How does a nanobody grip a surface where charges of both signs sit among nonpolar side chains? The site here, on a cytidylate kinase-like family protein from Lachnospiraceae, is mostly helical and mixes lysines, arginines and carboxylates with leucines and aromatic rings. Covering it costs each buried charge its water, and the binder has to offer something in return. All structures and changes in binding below come from computation, not experiment.

Target sequence: MKKKLILTINREYGSGGKQIGQKLSEILDIPYYDDDIIKISSEHAAVAEEYFRVNDERPGNHILHRIVGGLRDAMDRPSLGDKLTSPDNLFRFQSEVIRELAKEQSCIFIGRCSDFVLESSGFSDFIRLYVYADLPAKVQNVCAVDGVDTREALMRVQRINKKRSDFYRYYTGEAWNDLTRYDLPVNTTDLTFDQAVELILKYLSLRGYNKEN

Starting nanobody: QVQLVESGGGLVQAGGSLRLSCAASRRLSFFSVMAWFRQAPGKEREFVAKIDLDDDFTTYGDSVKGRFTISRDKGKNTVYLQMDSLKPEDTAVYYCAADPFSETGYSPSDYSYWGQGTQVTVSS

Computed backbone of the complex, before any changes:
């Protein structure tokens, strides 16, 4: 990648946004960071060190490991627990991790209000994606992926998307699903995830992001 | 430092009942979700039940619906799993898990904090 590329992906549960982010990471050969990965970086130091030891080969983990270690050292404390006693303090720590990762590399962030974190930090050159689908498509996808019936899938779609919307508004003050705030909203209702990836790659090419030039 | 400590496991006859407890070292308001998972020998961890701590909404795995009840004591930092009508296939190590941010909670990867586990053995 000749030009540094930062992608942020907000996504509705059932729309395939995580799967699309993972596919983009593989194709573009840049790491992705989602809730799970950022969350583990906030673990007690011993638990986080074991994760990094076991997952040393995961793309982007050595950079994440170094950044987390540096942030912990800058706090001049042996335990993160004393500083991370509230969800708001954990969010602030995780936001600092996101900022430092974006400074060092091309990468993809999935969720965690990463679009807002980067914007509020003065990053001006990143691409904001929103991945969504109509309700029947989301329910069908959740049935297939989670192995649950339609009633359970519907409940998951509705509850998780409400929690995502509430989380985003709480930390940013903005509407999560306001499509005008994104560079490319992607509707996966009638697309495969591979087709959605093709669309996104074409958009990046048109915006001047080219792996070979 | 977040610690989760399970108790209440043991040996019980089929058709019997047990109540598991998970004591947290933090107020439950620190977490968005707490759950029970179980792991039988040679198998992957299986979702058993979760409770969303903002509104006490509960969700159960298909194999335990109607037999197990997850609950919490608001006055104590403790979540419970009441297990009724126990079957030999319920034999497993039961783990308590918690997370401050998870929106989902159906997968082990959704949880940052785990207990050591407590053995439940159901004899025929």
């Amino acid at each position: 990648m000749k030009k540094k590329l930062i992608l942020t992906i907000n996504r509705e549960y059932g729309s395939g946004g995580k799967q699309i982010g993972q596919k983009l990471s593989e194709i573009l050969d840049i790491p992705y960071y989602d809730d799970d990965i950022i969350k583990i970086s906030s673990e007690h130091a011993a638990v986080a060190e074991e994760y990094f030891r076991v997952n040393d080969e995961r793309p982007g983990n050595h950079i994440l490991h170094r950044i987390v270690g540096g942030l912990r050292d800058a706090m001049d404390r042996p335990s993160l627990g004393d500083k991370l006693t509230s969800p708001d303090n954990l969010f602030r720590f995780q936001s600092e991790v996101i900022r430092e990762l974006a400074k060092e590399q091309s990468c993809i962030f999935i969720g965690r209000c990463s679009d807002f974190v980067l914007e509020s930090s003065g990053f001006s050159d990143f691409i904001r994606l929103y991945v969504y689908a109509d309700l029947p498509a989301k329910v069908q996808n959740v049935c297939a992926v989670d192995g649950v019936d339609t009633r359970e899938a519907l409940m998951r779609v509705q509850r998780i998307n409400k929690k995502r919307s509430d989380f985003y508004r709480y930390y940013t003050g903005e509407a999560w699903n306001d499509l005008t705030r994104y560079d490319l909203p992607v509707n996966t209702t009638d697309l495969t995830f591979d087709q959605a990836v093709e669309l996104i790659l074409k958009y990046l090419s048109l915006r001047g992001y080219n792996k070979e030039n | 430092q977040v610690q989760l400590v399970e108790s209440g496991g043991g040996l019980v006859q089929a058709g019997g009942s047990l109540r598991l407890s998970c004591a947290a070292s933090r107020r439950l308001s620190f977490f968005s979700v707490m759950a029970w998972f179980r792991q039988a020998p040679g198998k992957e961890r299986e979702f058993v039940a979760k409770i969303d701590l903002d509104d006490d909404f509960t969700t159960y795995g298909d194999s335990v619906k109607g037999r197990f009840t997850i609950s919490r004591d608001k006055g104590k930092n403790t979540v419970y799993l009441q297990m009724d009508s126990l079957k030999p296939e319920d034999t497993a190590v039961y783990y308590c898990a918690a997370d401050p941010f998870s929106e989902t909670g159906y997968s082990p990867s959704d949880y940052s904090y785990w207990g050591q586990g407590t053995q439940v053995t159901v004899s025929s």

Residues are numbered sequentially along each chain, not by an antibody scheme. Every mutation is in the binder, and each variant is built on and compared with the running best, initially the starting nanobody.

## Position 110

Problem: What is the predicted effect of Asp110 to Glu on binding?

Solution: Negative. Asp110, in CDR3, lies near the target's Asp36, a like charge. Glutamate keeps that charge on a longer arm, so it may leave the repulsion unresolved. The variant cannot be placed reliably on the target, and its contacts are unknown. The starting design stays.

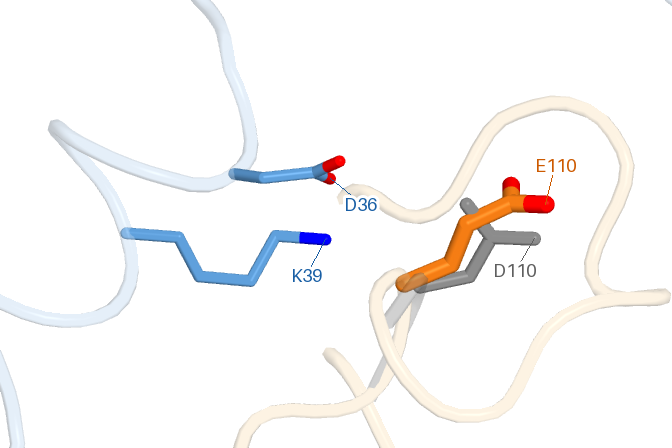
Asp110 to Glu near target Asp36 and Lys39, laid onto the earlier pose, with the old side chain gray, the new one orange and target residues blue. Dashes in these pictures mark polar contacts in a single prediction; only those that persist from model to model count as bonds in the text.

## Positions 52 and 111

Problem: What are Asp52 to Glu and Tyr111 to Phe likely to do to binding?

Solution: Likely diminish it. Asp52 in CDR2 forms a salt bridge with the target's Arg159, while Tyr111 in CDR3 has no lasting contact. A longer acid might misalign the bridge, but the variant's placement is uncertain and the two mutations cannot be separated. Neither is kept.

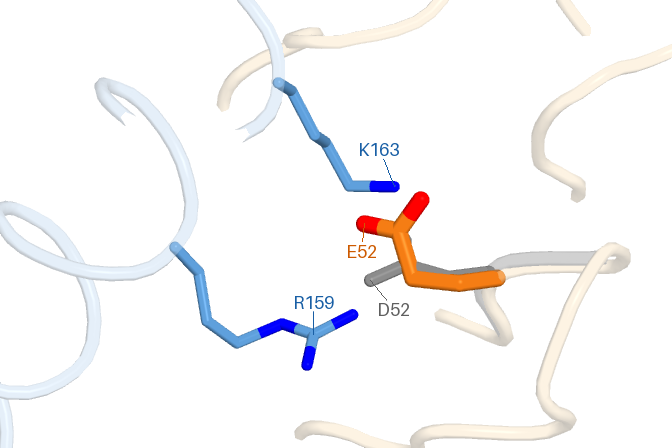
Asp52 to Glu, laid onto the earlier pose, with target Arg159 and Lys163.

## Positions 101 and 111

Problem: Where does the variant with Phe101 to Met and Tyr111 to Arg stand against the running best in predicted binding?

Solution: Far behind. Phe101 in CDR3 nestles among the target's Pro87, Leu90, Phe91, Gln94, Arg112 and Phe167. Flexible methionine may fill that space less well than a flat ring, and Arg111 adds charge where there was no stable contact. No dependable complex emerges, and both are dropped.

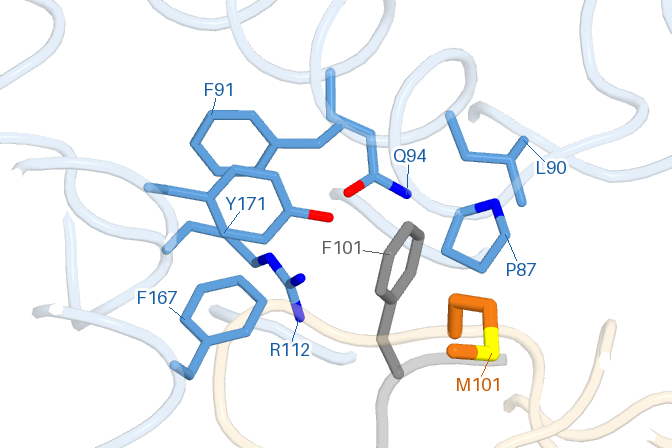
Phe101 to Met, laid onto the earlier pose, with target residues including Pro87, Leu90 and Phe167.

## Positions 30 and 52

Problem: What is the predicted effect of Phe30 to Glu with Asp52 to Pro?

Solution: Strongly negative. Phe30 in CDR1 rests against the target's Thr85, Ser86 and Pro87, where a carboxylate would find no opposite charge. Proline at 52 cannot form the salt bridge to target Arg159 and may strain CDR2. Either could explain why no binding arrangement is trustworthy, and neither is kept.

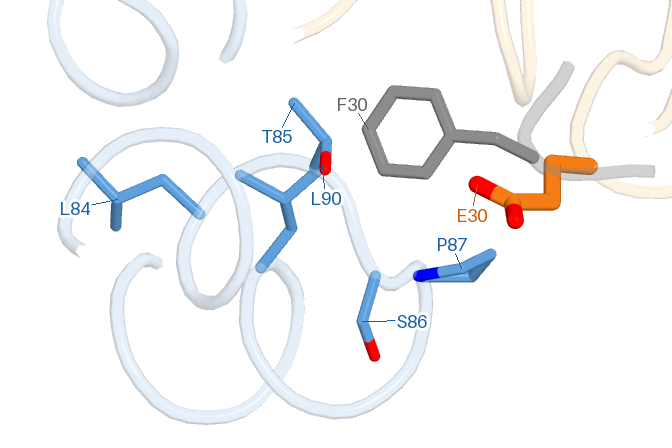
Phe30 to Glu, with target Thr85, Ser86 and Pro87.

## Positions 30 and 100

Problem: What are Phe30 to Pro and Pro100 to Ser likely to do to binding?

Solution: Likely enhance it. Pro30 gives up the ring's contacts with target Thr85, Ser86 and Pro87. In CDR3, position 100 leaves target Leu90 and, as serine, grazes target Glu43.

The binder shifts, bringing its Phe31 against the target's Asp166, Phe167 and Tyr170. Binder Asp54 loses its salt bridge to target Lys163, and binder Phe101 leaves target Pro87 and Leu90. The new aromatic contacts may outweigh those losses, though neither mutation can be credited alone. This variant becomes the running best.

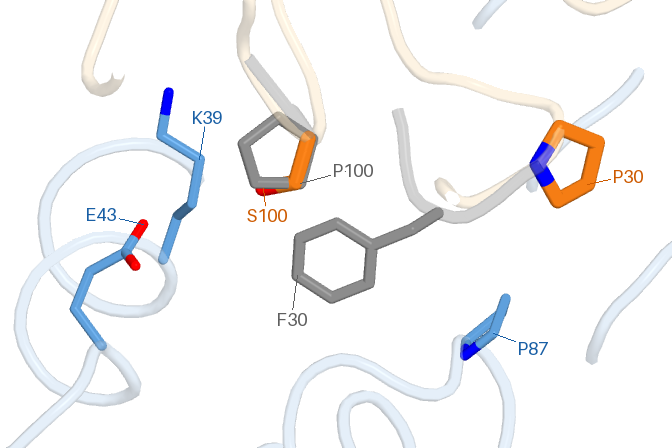
Phe30 to Pro and Pro100 to Ser, with the old binder laid onto the new pose beside target Lys39, Glu43 and Pro87.

## Positions 55 and 106

Problem: Where do Asp55 to Leu and Tyr106 to Trp leave predicted binding relative to the running best?

Solution: Far behind. Asp55 in CDR2 bridges the target's Arg159 and Lys162, and Tyr106 in CDR3 hydrogen-bonds to target Glu152. Leucine cannot pair with those positive charges, and tryptophan trades the hydroxyl for bulk. The variant has no reliable placement and is set aside.

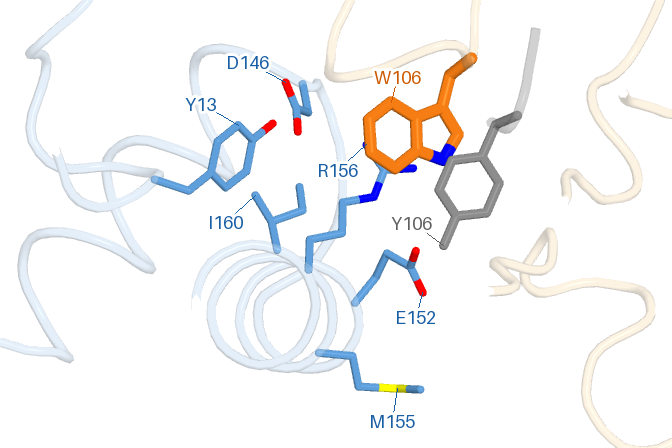
Tyr106 to Trp, with target residues including Glu152, Met155 and Arg156.

## Position 106

Problem: What is the predicted effect of Tyr106 to Arg?

Solution: Neutral. The hydrogen bond to target Glu152 becomes a salt bridge, but the new positive charge also sits near target Arg156. As the binder shifts, its Gln1, Val2 and Arg26 meet target Leu80, Leu84 and Thr85, respectively. Three binder–target contacts go: Phe31 with Asp166, Asp99 with Lys39, and Phe101 with Phe167. Gains and losses apparently cancel, and the running best is unchanged.

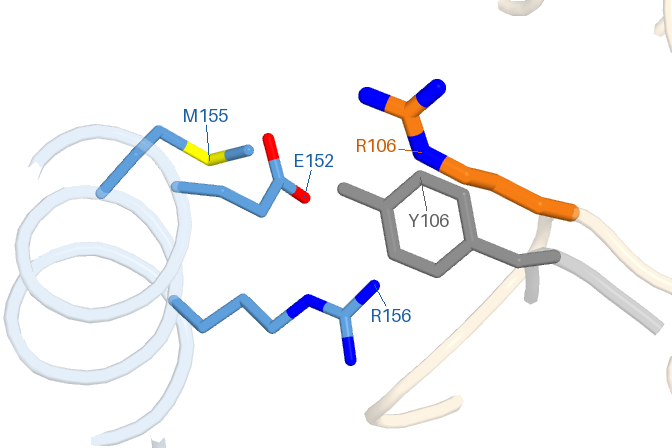
Tyr106 to Arg, with target Glu152, Met155 and Arg156.

## Positions 26 and 101

Problem: What are Arg26 to Ser and Phe101 to Lys likely to do to binding?

Solution: Likely diminish it. Position 26 in CDR1 has no persistent contact before or after. Phe101 lies against target Phe167 and makes a backbone hydrogen bond to target Lys39, whereas Lys101 only brushes target Asp36, with the binder in a different orientation. Losing the ring is a plausible cause, though not an isolated one. Both are dropped.

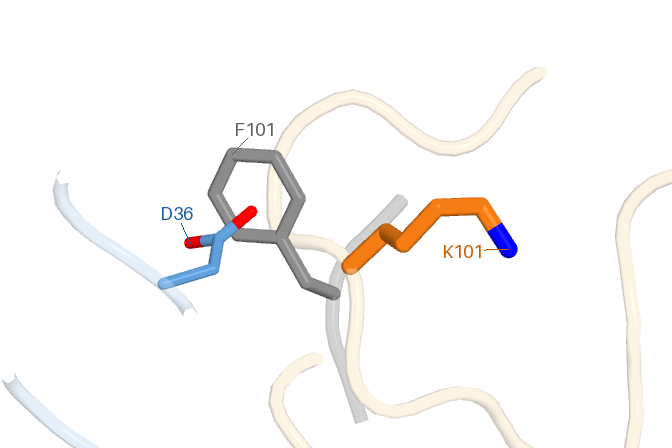
Phe101 to Lys, with the old binder laid onto the new pose beside target Asp36.

## Positions 30 and 101

Problem: Where does the variant with Pro30 to Lys and Phe101 to Trp stand in predicted binding?

Solution: Far behind the running best. Pro30 has no regular target contact, but lysine would loosen CDR1 and add charge. Tryptophan enlarges the ring that meets target Phe167. With the complex too uncertain to interpret, blame cannot be assigned, and the running best stays.

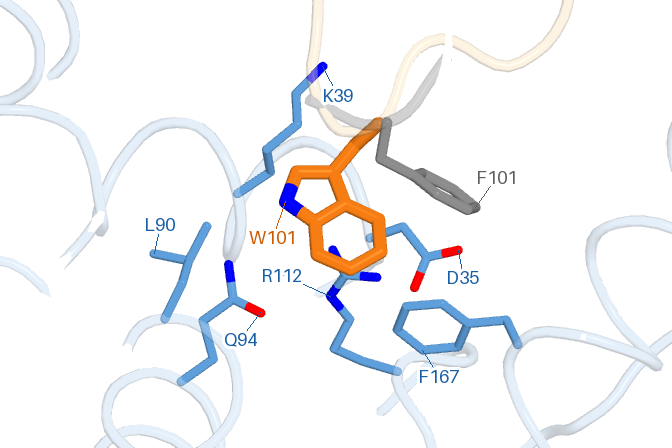
Phe101 to Trp, laid onto the earlier pose, with target residues including Lys39 and Phe167.

## Positions 29 and 55

Problem: What is the predicted effect of Ser29 to Arg with Asp55 to Glu?

Solution: Strongly negative. Ser29 in CDR1 sits against target Pro87, where arginine may be too bulky. Glu55 keeps the charge that pairs with target Arg159 and Lys162 but may overreach. Both explanations are tentative, since the variant finds no convincing position. Neither mutation is kept.

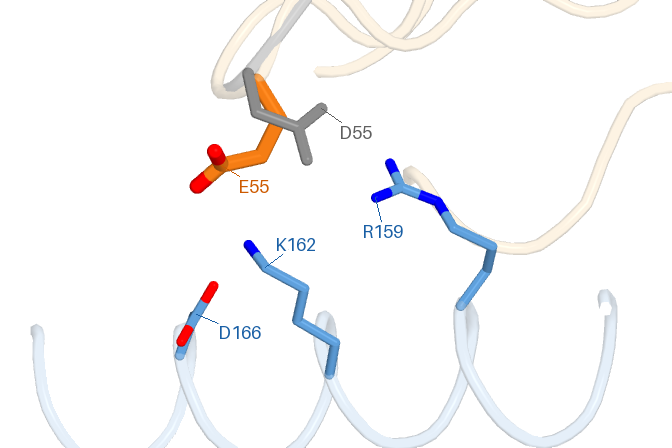
Asp55 to Glu, laid onto the earlier pose, with target Arg159, Lys162 and Asp166.

## Positions 101 and 106

Problem: What are Phe101 to Leu and Tyr106 to Thr likely to do to binding?

Solution: Likely diminish it greatly. Leucine offers target Phe167 no aromatic face, and threonine is probably too short to inherit tyrosine's hydrogen bond to target Glu152. No reliable complex is available to show which matters more, and both are discarded.

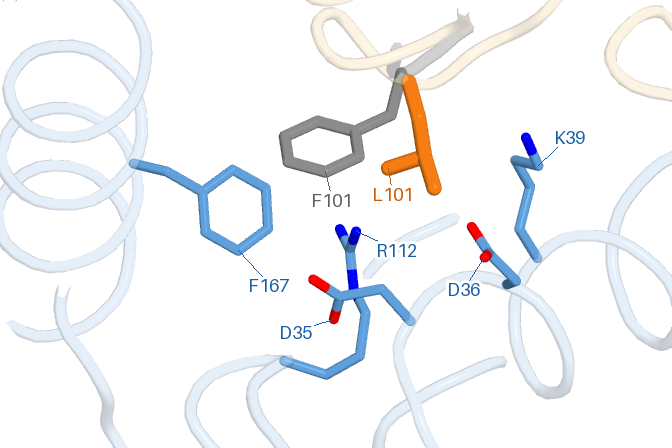
Phe101 to Leu, with target residues including Lys39, Arg112 and Phe167.

## Positions 53, 57 and 101

Problem: Where do Leu53 to Ser, Phe57 to Tyr and Phe101 to Trp leave predicted binding relative to the running best?

Solution: Ahead. In CDR2, position 53 stays out of regular contact, and Tyr57 lies against target Arg159 as phenylalanine did. Trp101 keeps the backbone hydrogen bond to target Lys39 and the contact with Phe167, and also reaches target Lys163. Elsewhere, binder Ser100 gains a backbone hydrogen bond to target Glu43, and binder Tyr113 settles against target Glu43 and His44.

The broader ring may suit lysine's long side chain, but tryptophan also appeared in the losing variant with Lys30, so the credit belongs to the combination. All three mutations enter the running best.

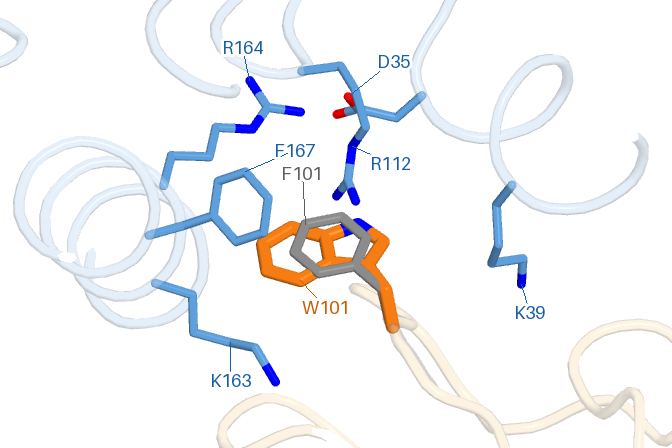
Phe101 to Trp, with target residues including Lys39, Lys163 and Phe167.

## Position 28

Problem: What is the predicted effect of Leu28 to Gly?

Solution: Strongly negative. Leu28 in CDR1 only skims target Pro87, too little contact to explain why the variant loses any dependable placement. Glycine removes the side chain and frees the backbone, so the loop may lose its shape. Leucine stays.

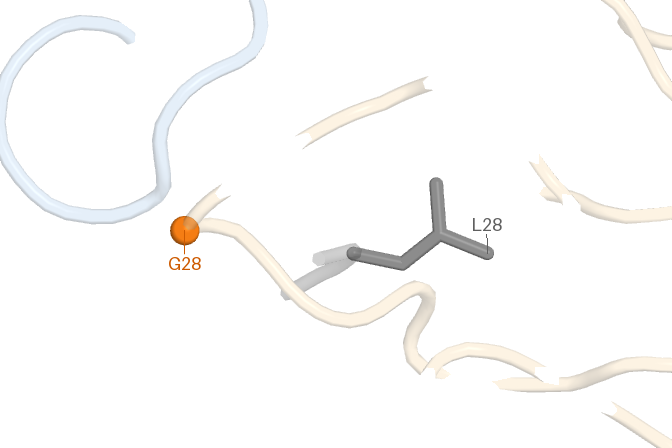
Leu28 to Gly, laid onto the earlier pose, with no target residue near enough to draw.

## Position 28 again

Problem: What is Leu28 to Ile likely to do to binding?

Solution: Likely enhance it. The faint contact with target Pro87 disappears and none replaces it, so contacts do not explain the gain. Taken with the glycine result, this suggests that a nonpolar side chain here supports CDR1, with isoleucine's branching perhaps steadying it further. Ile28 joins the running best.

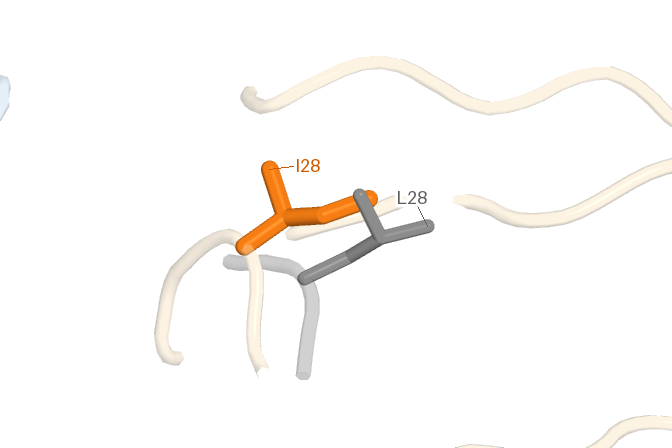
Leu28 to Ile, with no target residue near enough to draw.

## Position 102

Problem: Where does the Ser102 to Glu variant stand in predicted binding?

Solution: Far behind the running best. Ser102 in CDR3 lightly touches target Lys163, which might seem to invite an acid. But binder Glu103 is next door, and a larger, charged residue may crowd the loop or be costly to bury. The variant's placement is too doubtful to confirm this. Serine stays.

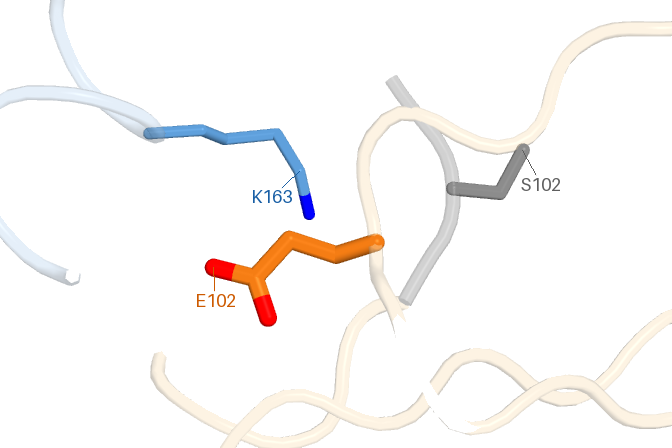
Ser102 to Glu, laid onto the earlier pose, with target Lys163.

## Positions 106 and 107

Problem: What is the predicted effect of Tyr106 to Arg with Ser107 to Tyr?

Solution: Positive. Tyr106 now only grazes the target's Glu152, Met155 and Arg156. Arg106 makes no lasting contact, nor does position 107 before or after, but binder Ser112 gains one with target His44. An indirect effect on CDR3's shape is possible. Arg106 alone was neutral in an earlier design, so Tyr107 or the changed background may matter. Both mutations are carried forward.

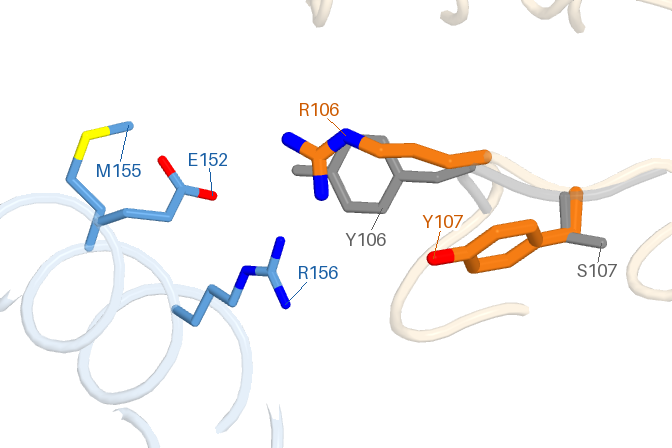
Tyr106 to Arg and Ser107 to Tyr, with target Glu152, Met155 and Arg156.

## Positions 52 and 101

Problem: What are Asp52 to Ile and Trp101 to Phe likely to do to binding?

Solution: Likely diminish it greatly. Asp52 now bridges target Arg159 and Lys163, which isoleucine cannot do. Phenylalanine shrinks the ring lying against target Lys163 and Phe167. Since it served in earlier designs, the lost acid is the stronger suspect, but no trustworthy complex settles the matter. Both are dropped.

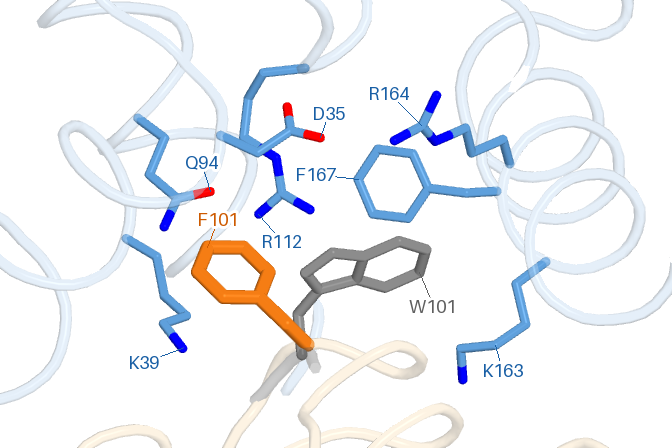
Trp101 to Phe, laid onto the earlier pose, with target residues including Lys39, Lys163 and Phe167.

## Position 100

Problem: Where does the Ser100 to Met variant stand in predicted binding?

Solution: Far behind the running best. Ser100 sits against target Glu43 and hydrogen-bonds to it through both backbone and side chain. Methionine lacks the hydroxyl and needs more room, which probably disrupts this close polar fit. The variant cannot be positioned with confidence, and serine stays.

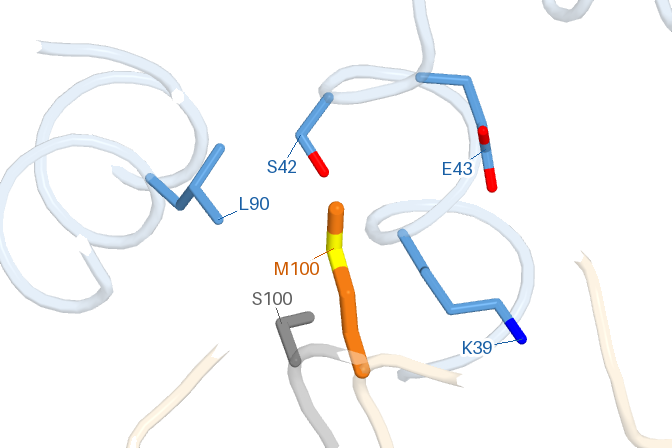
Ser100 to Met, with target Lys39, Ser42, Glu43 and Leu90.

## What the predictions favor

The overall best is the variant that introduced Arg106 and Tyr107, also carrying Ile28, Pro30, Ser53, Tyr57, Ser100 and Trp101. It is predicted to bind far better than the starting design, with a confidently modelled interface.

Final nanobody: QVQLVESGGGLVQAGGSLRLSCAASRRISPFSVMAWFRQAPGKEREFVAKIDSDDDYTTYGDSVKGRFTISRDKGKNTVYLQMDSLKPEDTAVYYCAADSWSETGRYPSDYSYWGQGTQVTVSS

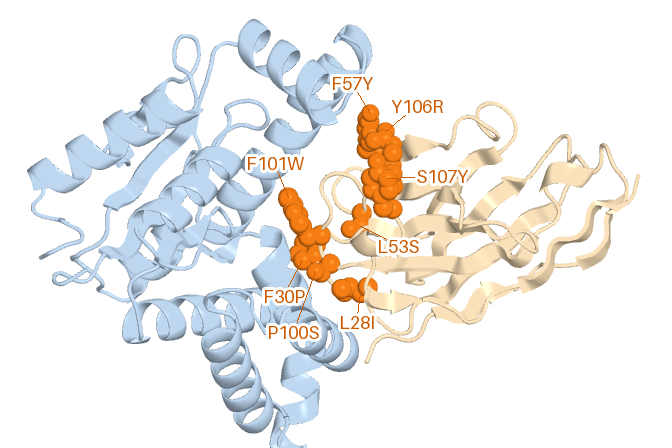
The whole final complex, with the target pale blue, the binder pale orange and side chains that differ from the start as orange spheres.

The predictions favor short acids facing the target's positive charges. Binder Asp52 pairs with target Arg159 and Lys163, and binder Asp55 with target Arg159 and Lys162. Every variant replacing either loses ground, even with glutamate, though each also carries another mutation. Binder Asp99 and Glu103, never varied, add salt bridges to target Lys39 and Arg164, respectively.

Aromatic rings supply much of the packing. Binder Trp101 lies against target Lys163 and Phe167, binder Phe31 against target Asp166, Phe167, Tyr170 and Tyr171, and binder Tyr57 against target Arg159. Target Glu43 is met by the small hydrogen-bonding Ser100 of the binder, whose Ser112 and Tyr113 cover target His44. In CDR1, the favored design has Pro30, which ends up against target Pro87 and Tyr170, and the branched, nonpolar Ile28, which probably acts through loop shape.

The clearest things to avoid, each tested alone, are glycine at binder position 28, methionine at 100, and glutamate at 102 or 110. With less certainty, the predictions also disfavor charge at 30 and nonaromatic residues at 101.